Student: What surface does this minibinder cover on the putative gland protein G7E05 from Heterodera?

The target is: MYKFLFFPHFCILIKAISGLHCWNSNMILLSEMPEKGSVTVHQCPSGHQCVTANCWLGVGNYIVQKCVPDQPGARNYCKDFNNICQMGFFGMPIHCSSCKGDLCNEARN

The starting binder is: WSIKKIITLLLKFYNFLKNYLKKFVKDDDDDDKEKKKENGKLSKEKQKIFEDFIDDIDRFLKKNDGNFTPSVMKEILQLQADFIDKLLA

Structure prediction before any mutation:
């Protein structure tokens, strides 16, 4: 009767197959006419985590949500995003962070 | 945030980029890494991205002589977003 005791192994296998999921977007949001951005769900490759980034560009925001490589990759992404965003009075960095939970990378204002 | 302030910031960035690129247009030595603290590793690909964005701003300002509709504002925001995206690639 060991065949019915494989239930925990089967659940572990299903979880490994599904992998980490992140919100995926490249949205522009006008300040004067806010609209819902188009956001999808993306299954990340192994060794990846989620990021959410936001740069204020004067007329609106640029928001990125995606899979990025694990640390230091996620830290380097946020460093580069924020540096480009604030370069030469181009914009103001609002937020950039990473996380390892399913759909953990909601857009931040 | 007024449209005049947005245009002012866009012009400040335009001038910043032009001045920043003067340092690299005269430099033929690809191994020259001596004193570029702000962005010491500027590849030819990134130089082109900067130059193309300068051209985009210039065309935007000429095309939009005082007529700032929501579609025009979306256009400039998209150009700015594309610029960030290209530099992160």
């Amino acid at each position: 009767m060991y065949k019915f005791l494989f239930f925990p192994h089967f659940c572990i296998l299903i979880k490994a197959i599904s992998g980490l999921h992140c919100w995926n977007s490249n949205m522009i949001l006008l300040s004067e006419m806010p609209e819902k951005g188009s956001v999808t769900v993306h299954q990340c490759p192994s060794g990846h985590q989620c990021v959410t980034a936001n740069c204020w560009l004067g007329v609106g925001n640029y928001i990125v949500q995606k899979c990025v490589p694990d640390q230091p990759g996620a830290r380097n992404y946020c460093k580069d995003f924020n540096n480009i965003c604030q370069m030469g009075f181009f914009g103001m960095p609002i937020h950039c962070s990473s996380c390892k939970g399913d759909l953990c990378n909601e857009a931040r204002n | 945030w007024s449209i005049k302030k947005i245009i002012t910031l866009l012009l400040k960035f335009y001038n910043f980029l032009k001045n920043y690129l003067k340092k690299f247009v005269k430099d033929d030595d690809d191994d020259d890494k001596e004193k570029k603290k702000e962005n010491g590793k500027l590849s030819k690909e990134k130089q082109k991205i900067f130059e193309d964005f300068i051209d985009d701003i210039d065309r935007f300002l000429k095309k939009n002589d005082g007529n700032f509709t929501p579609s025009v504002m979306k256009e400039i925001l998209q150009l700015q977003a594309d610029f960030i995206d290209k530099l992160l690639a």

Tutor: A largely hydrophobic patch of strands, loops and a helix. The binder lays its third helix across it, with support from the other two. Every structure and binding effect here comes from computation, not experiment.

Student: What does A81L do?

Tutor: Predicted affinity falls sharply. A81, in helix 3, rests against target Y62, and the mutant cannot be placed reliably. Leucine may be too bulky there. The starting design stays the reference, meaning the best so far.

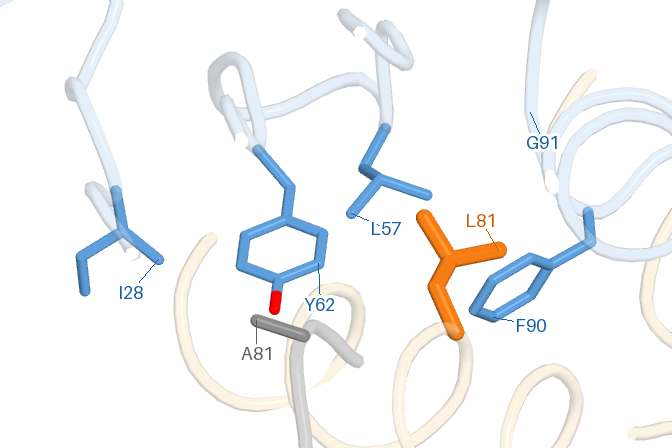
A81L laid onto the earlier pose, with the old side chain gray, the new one orange and target residues, including L57 and Y62, blue. These views use one predicted model apiece and draw its polar contacts as dashes; the description keeps to bonds found in a majority of the models.

Student: And L77V?

Tutor: It is expected to be a much weaker binder. L77, in helix 3, reaches target I28, L30, L57, V59 and G60. No dependable pose emerges with valine, which probably cannot span that greasy surface.

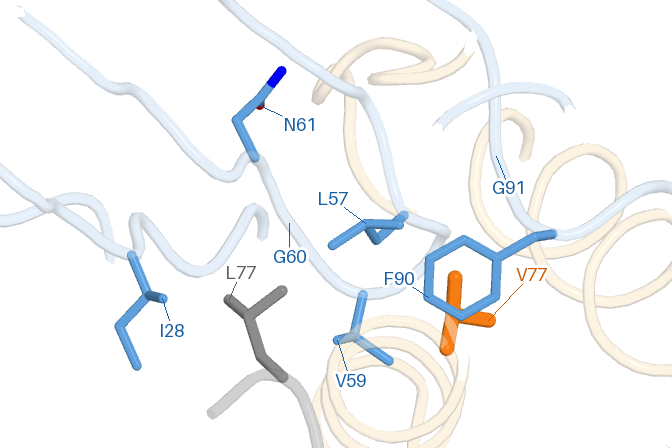
L77V laid onto the earlier pose, near target I28, L57 and V59.

Student: What about V25Q/P70R?

Tutor: Predicted affinity rises, and this becomes the reference. Position 70, in helix 3, trades proline's contact with target M33 for arginine's with target L30. Position 25, in helix 1, has no stable contact either way, so arginine is the likelier contributor, though neither change is tested alone.

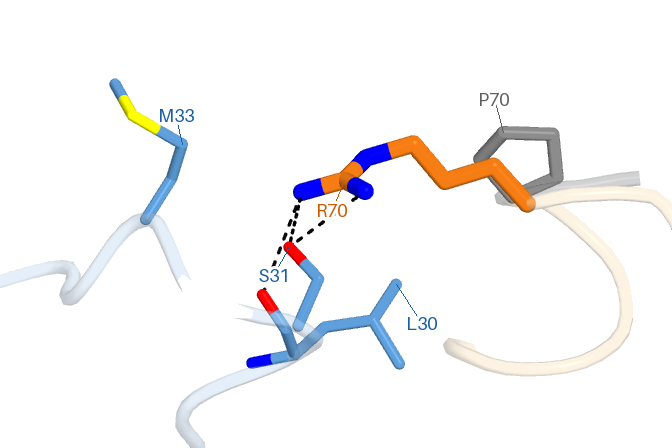
P70R beside target L30, S31 and M33.

Student: How does S2M/K12G fare?

Tutor: Predicted affinity falls. Neither helix 1 position holds the target steadily in the reference. M2 only grazes target G58, while binder W1 loses target W56 and G58. Glycine might loosen the helix, but the two effects cannot be separated.

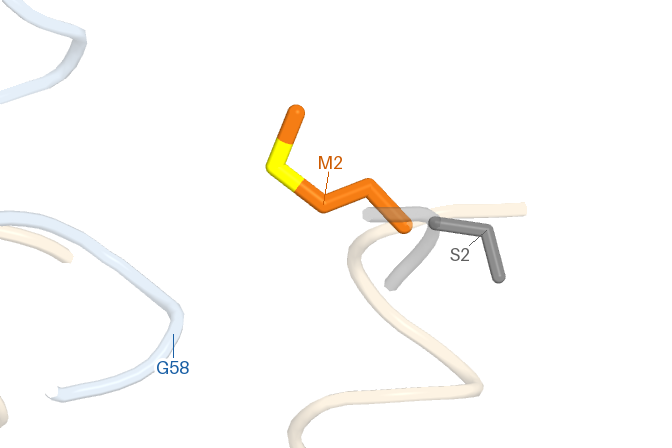
S2M near target G58.

Student: What does L77V do in the current reference?

Tutor: Again a weaker binder is expected. Valine keeps target I28 and V59 but loses target L30, L57 and G60, which suggests that leucine's reach matters.

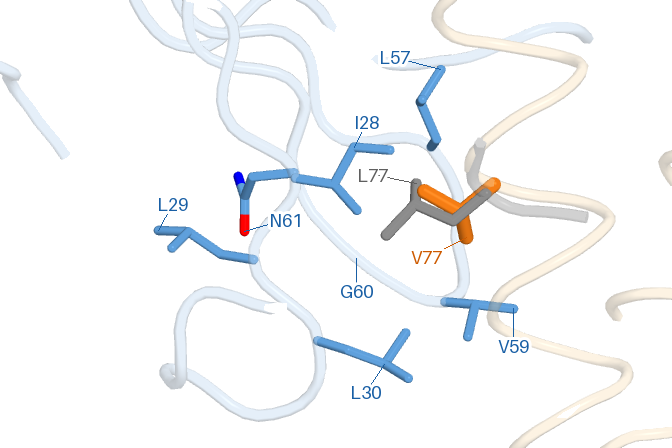
L77V among target I28, L30, L57 and V59.

Student: And W1S?

Tutor: This mutant is expected to be a stronger binder and becomes the reference. The terminal tryptophan touches target W56 and G58, whereas serine makes no lasting contact. Elsewhere, binder D85 gains a hydrogen bond to target Y62. Removing the ring may let helix 3 settle better.

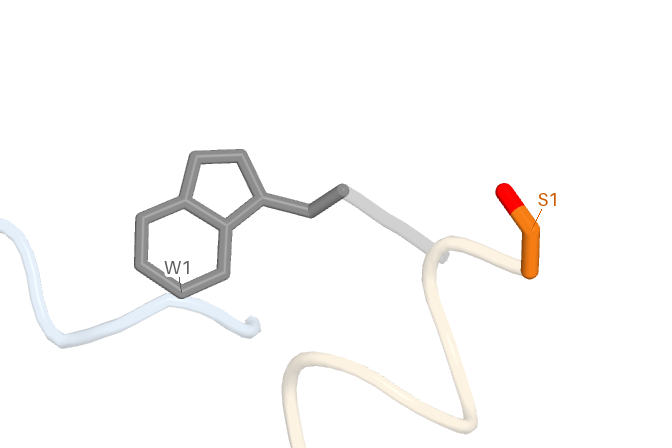
W1S, with the old binder laid onto the new pose and no target residue close enough to draw.

Student: What happens with A81W?

Tutor: Predicted affinity falls steeply. Alanine fits against target Y62, but tryptophan, like leucine, yields no trustworthy pose. Both results suggest that space is tight.

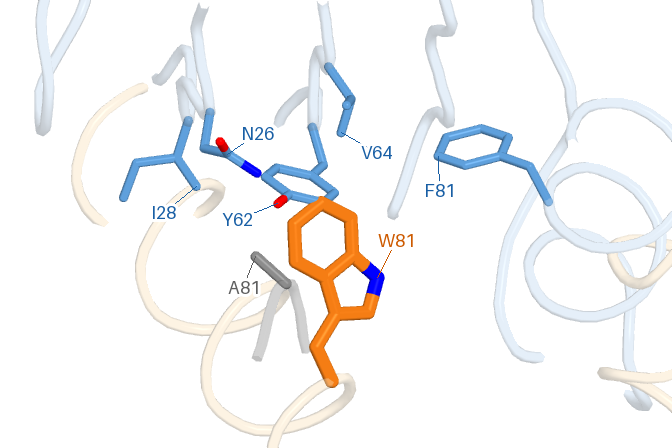
A81W laid onto the earlier pose, near target N26, I28 and Y62.

Student: And F13M/Q80Y?

Tutor: Expect a weaker binder. F13, in helix 1, lies against target M87 and F90, while Q80, in helix 3, hydrogen-bonds to the backbone of target L57. The binder shifts, and both new residues meet target F89 instead. Losing either the ring or the bond could be responsible.

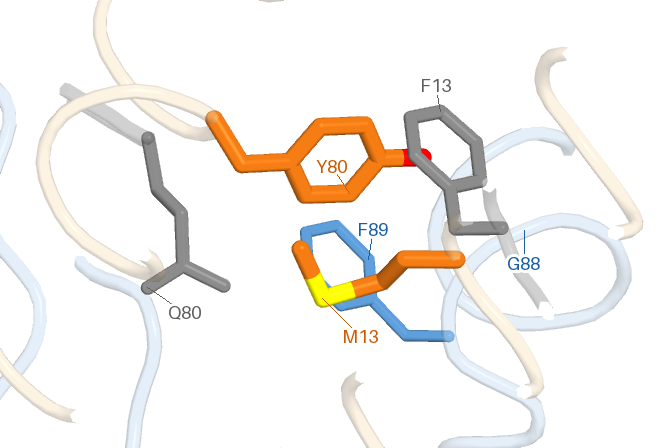
F13M/Q80Y near target G88 and F89, with the old binder laid onto the new pose.

Student: What comes of S2M/F16W?

Tutor: Predicted affinity rises, so both changes join the reference. M2 has no persistent contact. W16, in helix 1, covers target M87 and G88 as phenylalanine does, perhaps more fully with its larger ring. The contacts alone do not explain the gain, and binder K74 even loses a salt bridge to target E35.

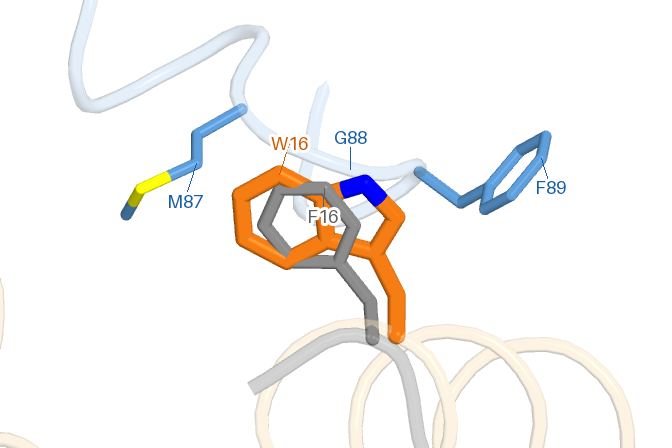
F16W beside target M87, G88 and F89.

Student: How about I6V/R70Q?

Tutor: A far weaker binder is expected. Shortening I6, in helix 1, loses target V59. In this reference, R70 hydrogen-bonds to the backbone of target L30 and pairs with the negative charge of target E35, whereas neutral glutamine just touches target M33. Either loss could matter.

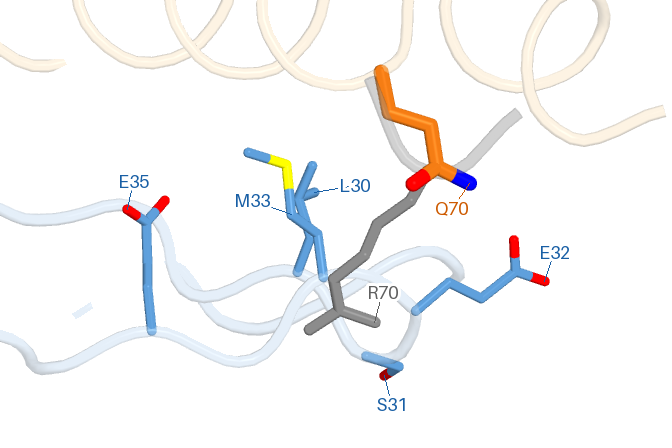
R70Q near target L30, M33 and E35.

Student: And D52Q/I84V?

Tutor: Predicted affinity falls a long way. Position 52, in helix 2, makes no regular contact before or after. Binder I84, in helix 3, nestles among target C55, L57, Y62, F81, I84 and F90. Valine meets only target I84 and F89 in a shifted pose. An underfilled pocket is the likely cause, though that change is not isolated.

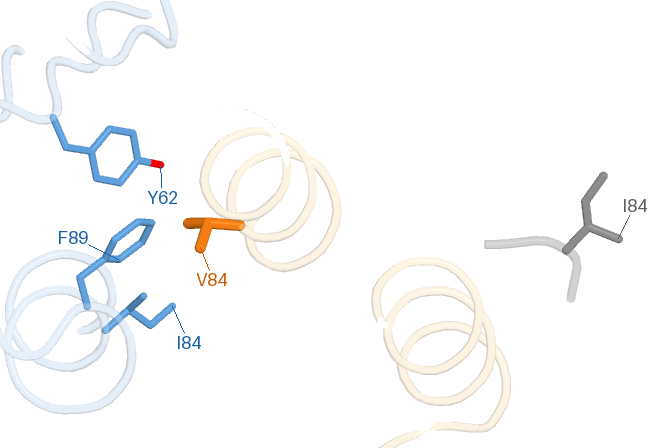
I84V near target Y62, I84 and F89, with the old binder laid onto the new pose.

Student: What does K5R/K74R do?

Tutor: Predicted affinity is essentially unchanged, and the reference stays. Position 5, in helix 1, remains without a steady partner. In helix 3, K74 hydrogen-bonds to the backbone of target E35, while R74 forms a salt bridge with that residue. Binder R70 loses its bond to target L30, so gains and losses may cancel.

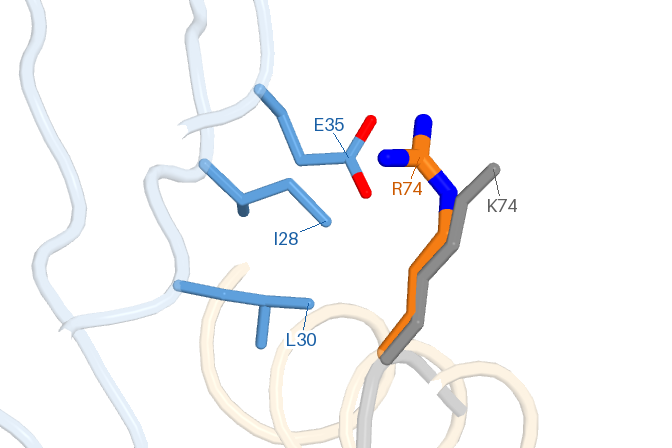
K74R beside target I28, L30 and E35.

Student: And V72A/M73I?

Tutor: It is expected to be a much weaker binder. Both sit in helix 3, where position 72 has no stable contact either way. M73 lies against target L30 and V59, but isoleucine holds neither, and the binder moves.

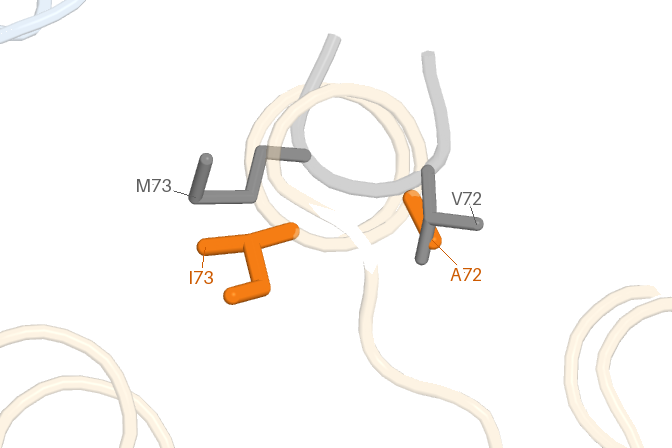
V72A/M73I, with the old binder laid onto the new pose and no target residue near enough to show.

Student: What about M73I alone?

Tutor: Predicted affinity again falls sharply, so this change suffices. The same contacts vanish, the pose shifts, and binder F13 and F50 lose target M87. Isoleucine, branched near the backbone, probably cannot reach where flexible methionine does.

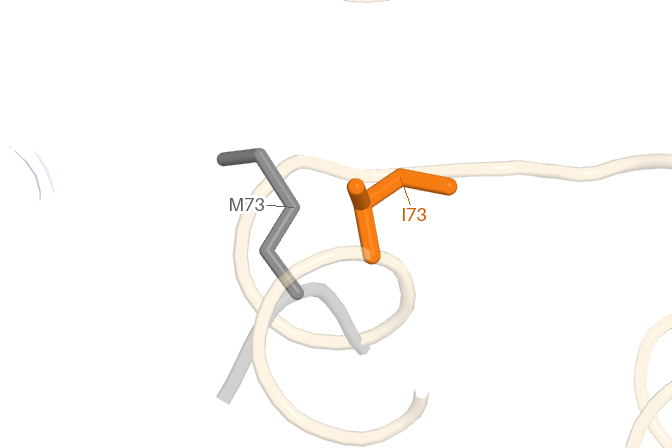
M73I, with the old binder laid onto the new pose and no target residue within drawing range.

Student: How does L88F turn out?

Tutor: The expectation is a far weaker binder. L88, at the end of helix 3, fits against Y77, D80, F81 and I84 on the target's helix. Phenylalanine keeps only target I84 as the binder shifts, so its rigid ring seems the wrong shape.

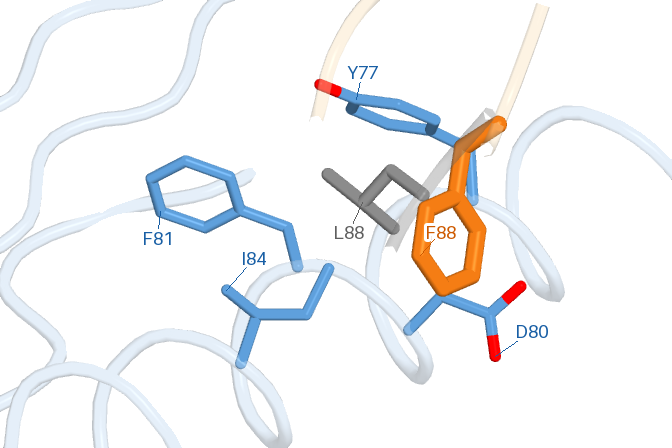
L88F against target Y77, D80, F81 and I84.

Student: And F13Q?

Tutor: Predicted affinity falls greatly. F13 covers target M87, G88 and F90. Glutamine retains only target F90, adding a hydrogen bond to its backbone, and binder I84 and L88 also lose contacts. One polar bond apparently cannot replace the ring's hydrophobic coverage.

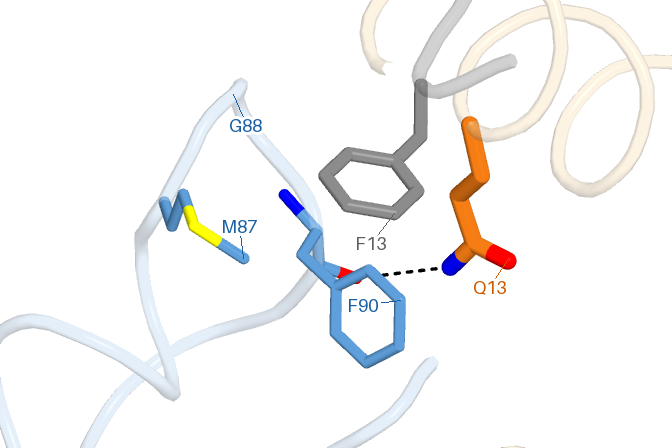
F13Q beside target M87, G88 and F90.

Student: Which design is best overall?

Tutor: The one carrying W1S/S2M/F16W/V25Q/P70R. It is expected to be a much stronger binder than the start, and its interface is modelled with confidence.

Its sequence is: SMIKKIITLLLKFYNWLKNYLKKFQKDDDDDDKEKKKENGKLSKEKQKIFEDFIDDIDRFLKKNDGNFTRSVMKEILQLQADFIDKLLA

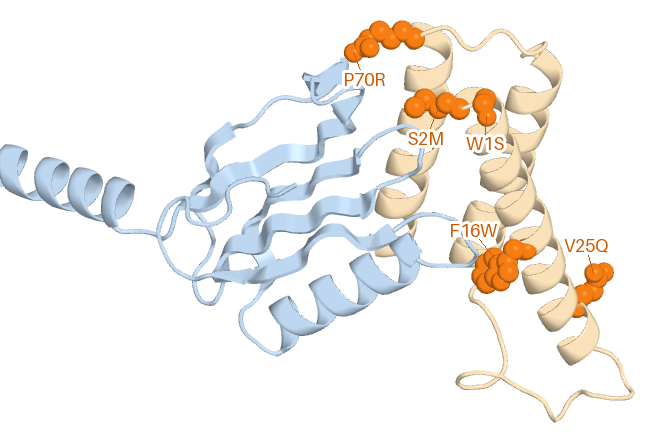
The whole final complex, with the target pale blue, the binder pale orange and side chains that differ from the start as orange spheres.

Student: So what does this target want from a binder?

Tutor: The predictions favor a closely fitted hydrophobic face on helix 3: flexible M73, long L77, small A81 and leucine at 88, probably with I84 filling the pocket around target Y62 and F81. Helix 1 should present aromatic F13 to the target loop around M87 and F90, and tryptophan is accommodated at binder position 16.

Polar contacts appear to help, with Q80 bonding to the backbone of target L57 and R70 reaching target L30 and E35, though that evidence comes from paired changes. Serine is favored over tryptophan at binder position 1. In the binder, avoid bulk at 81, branching near the backbone at 73 or 77, phenylalanine at 88 and polar glutamine at 13.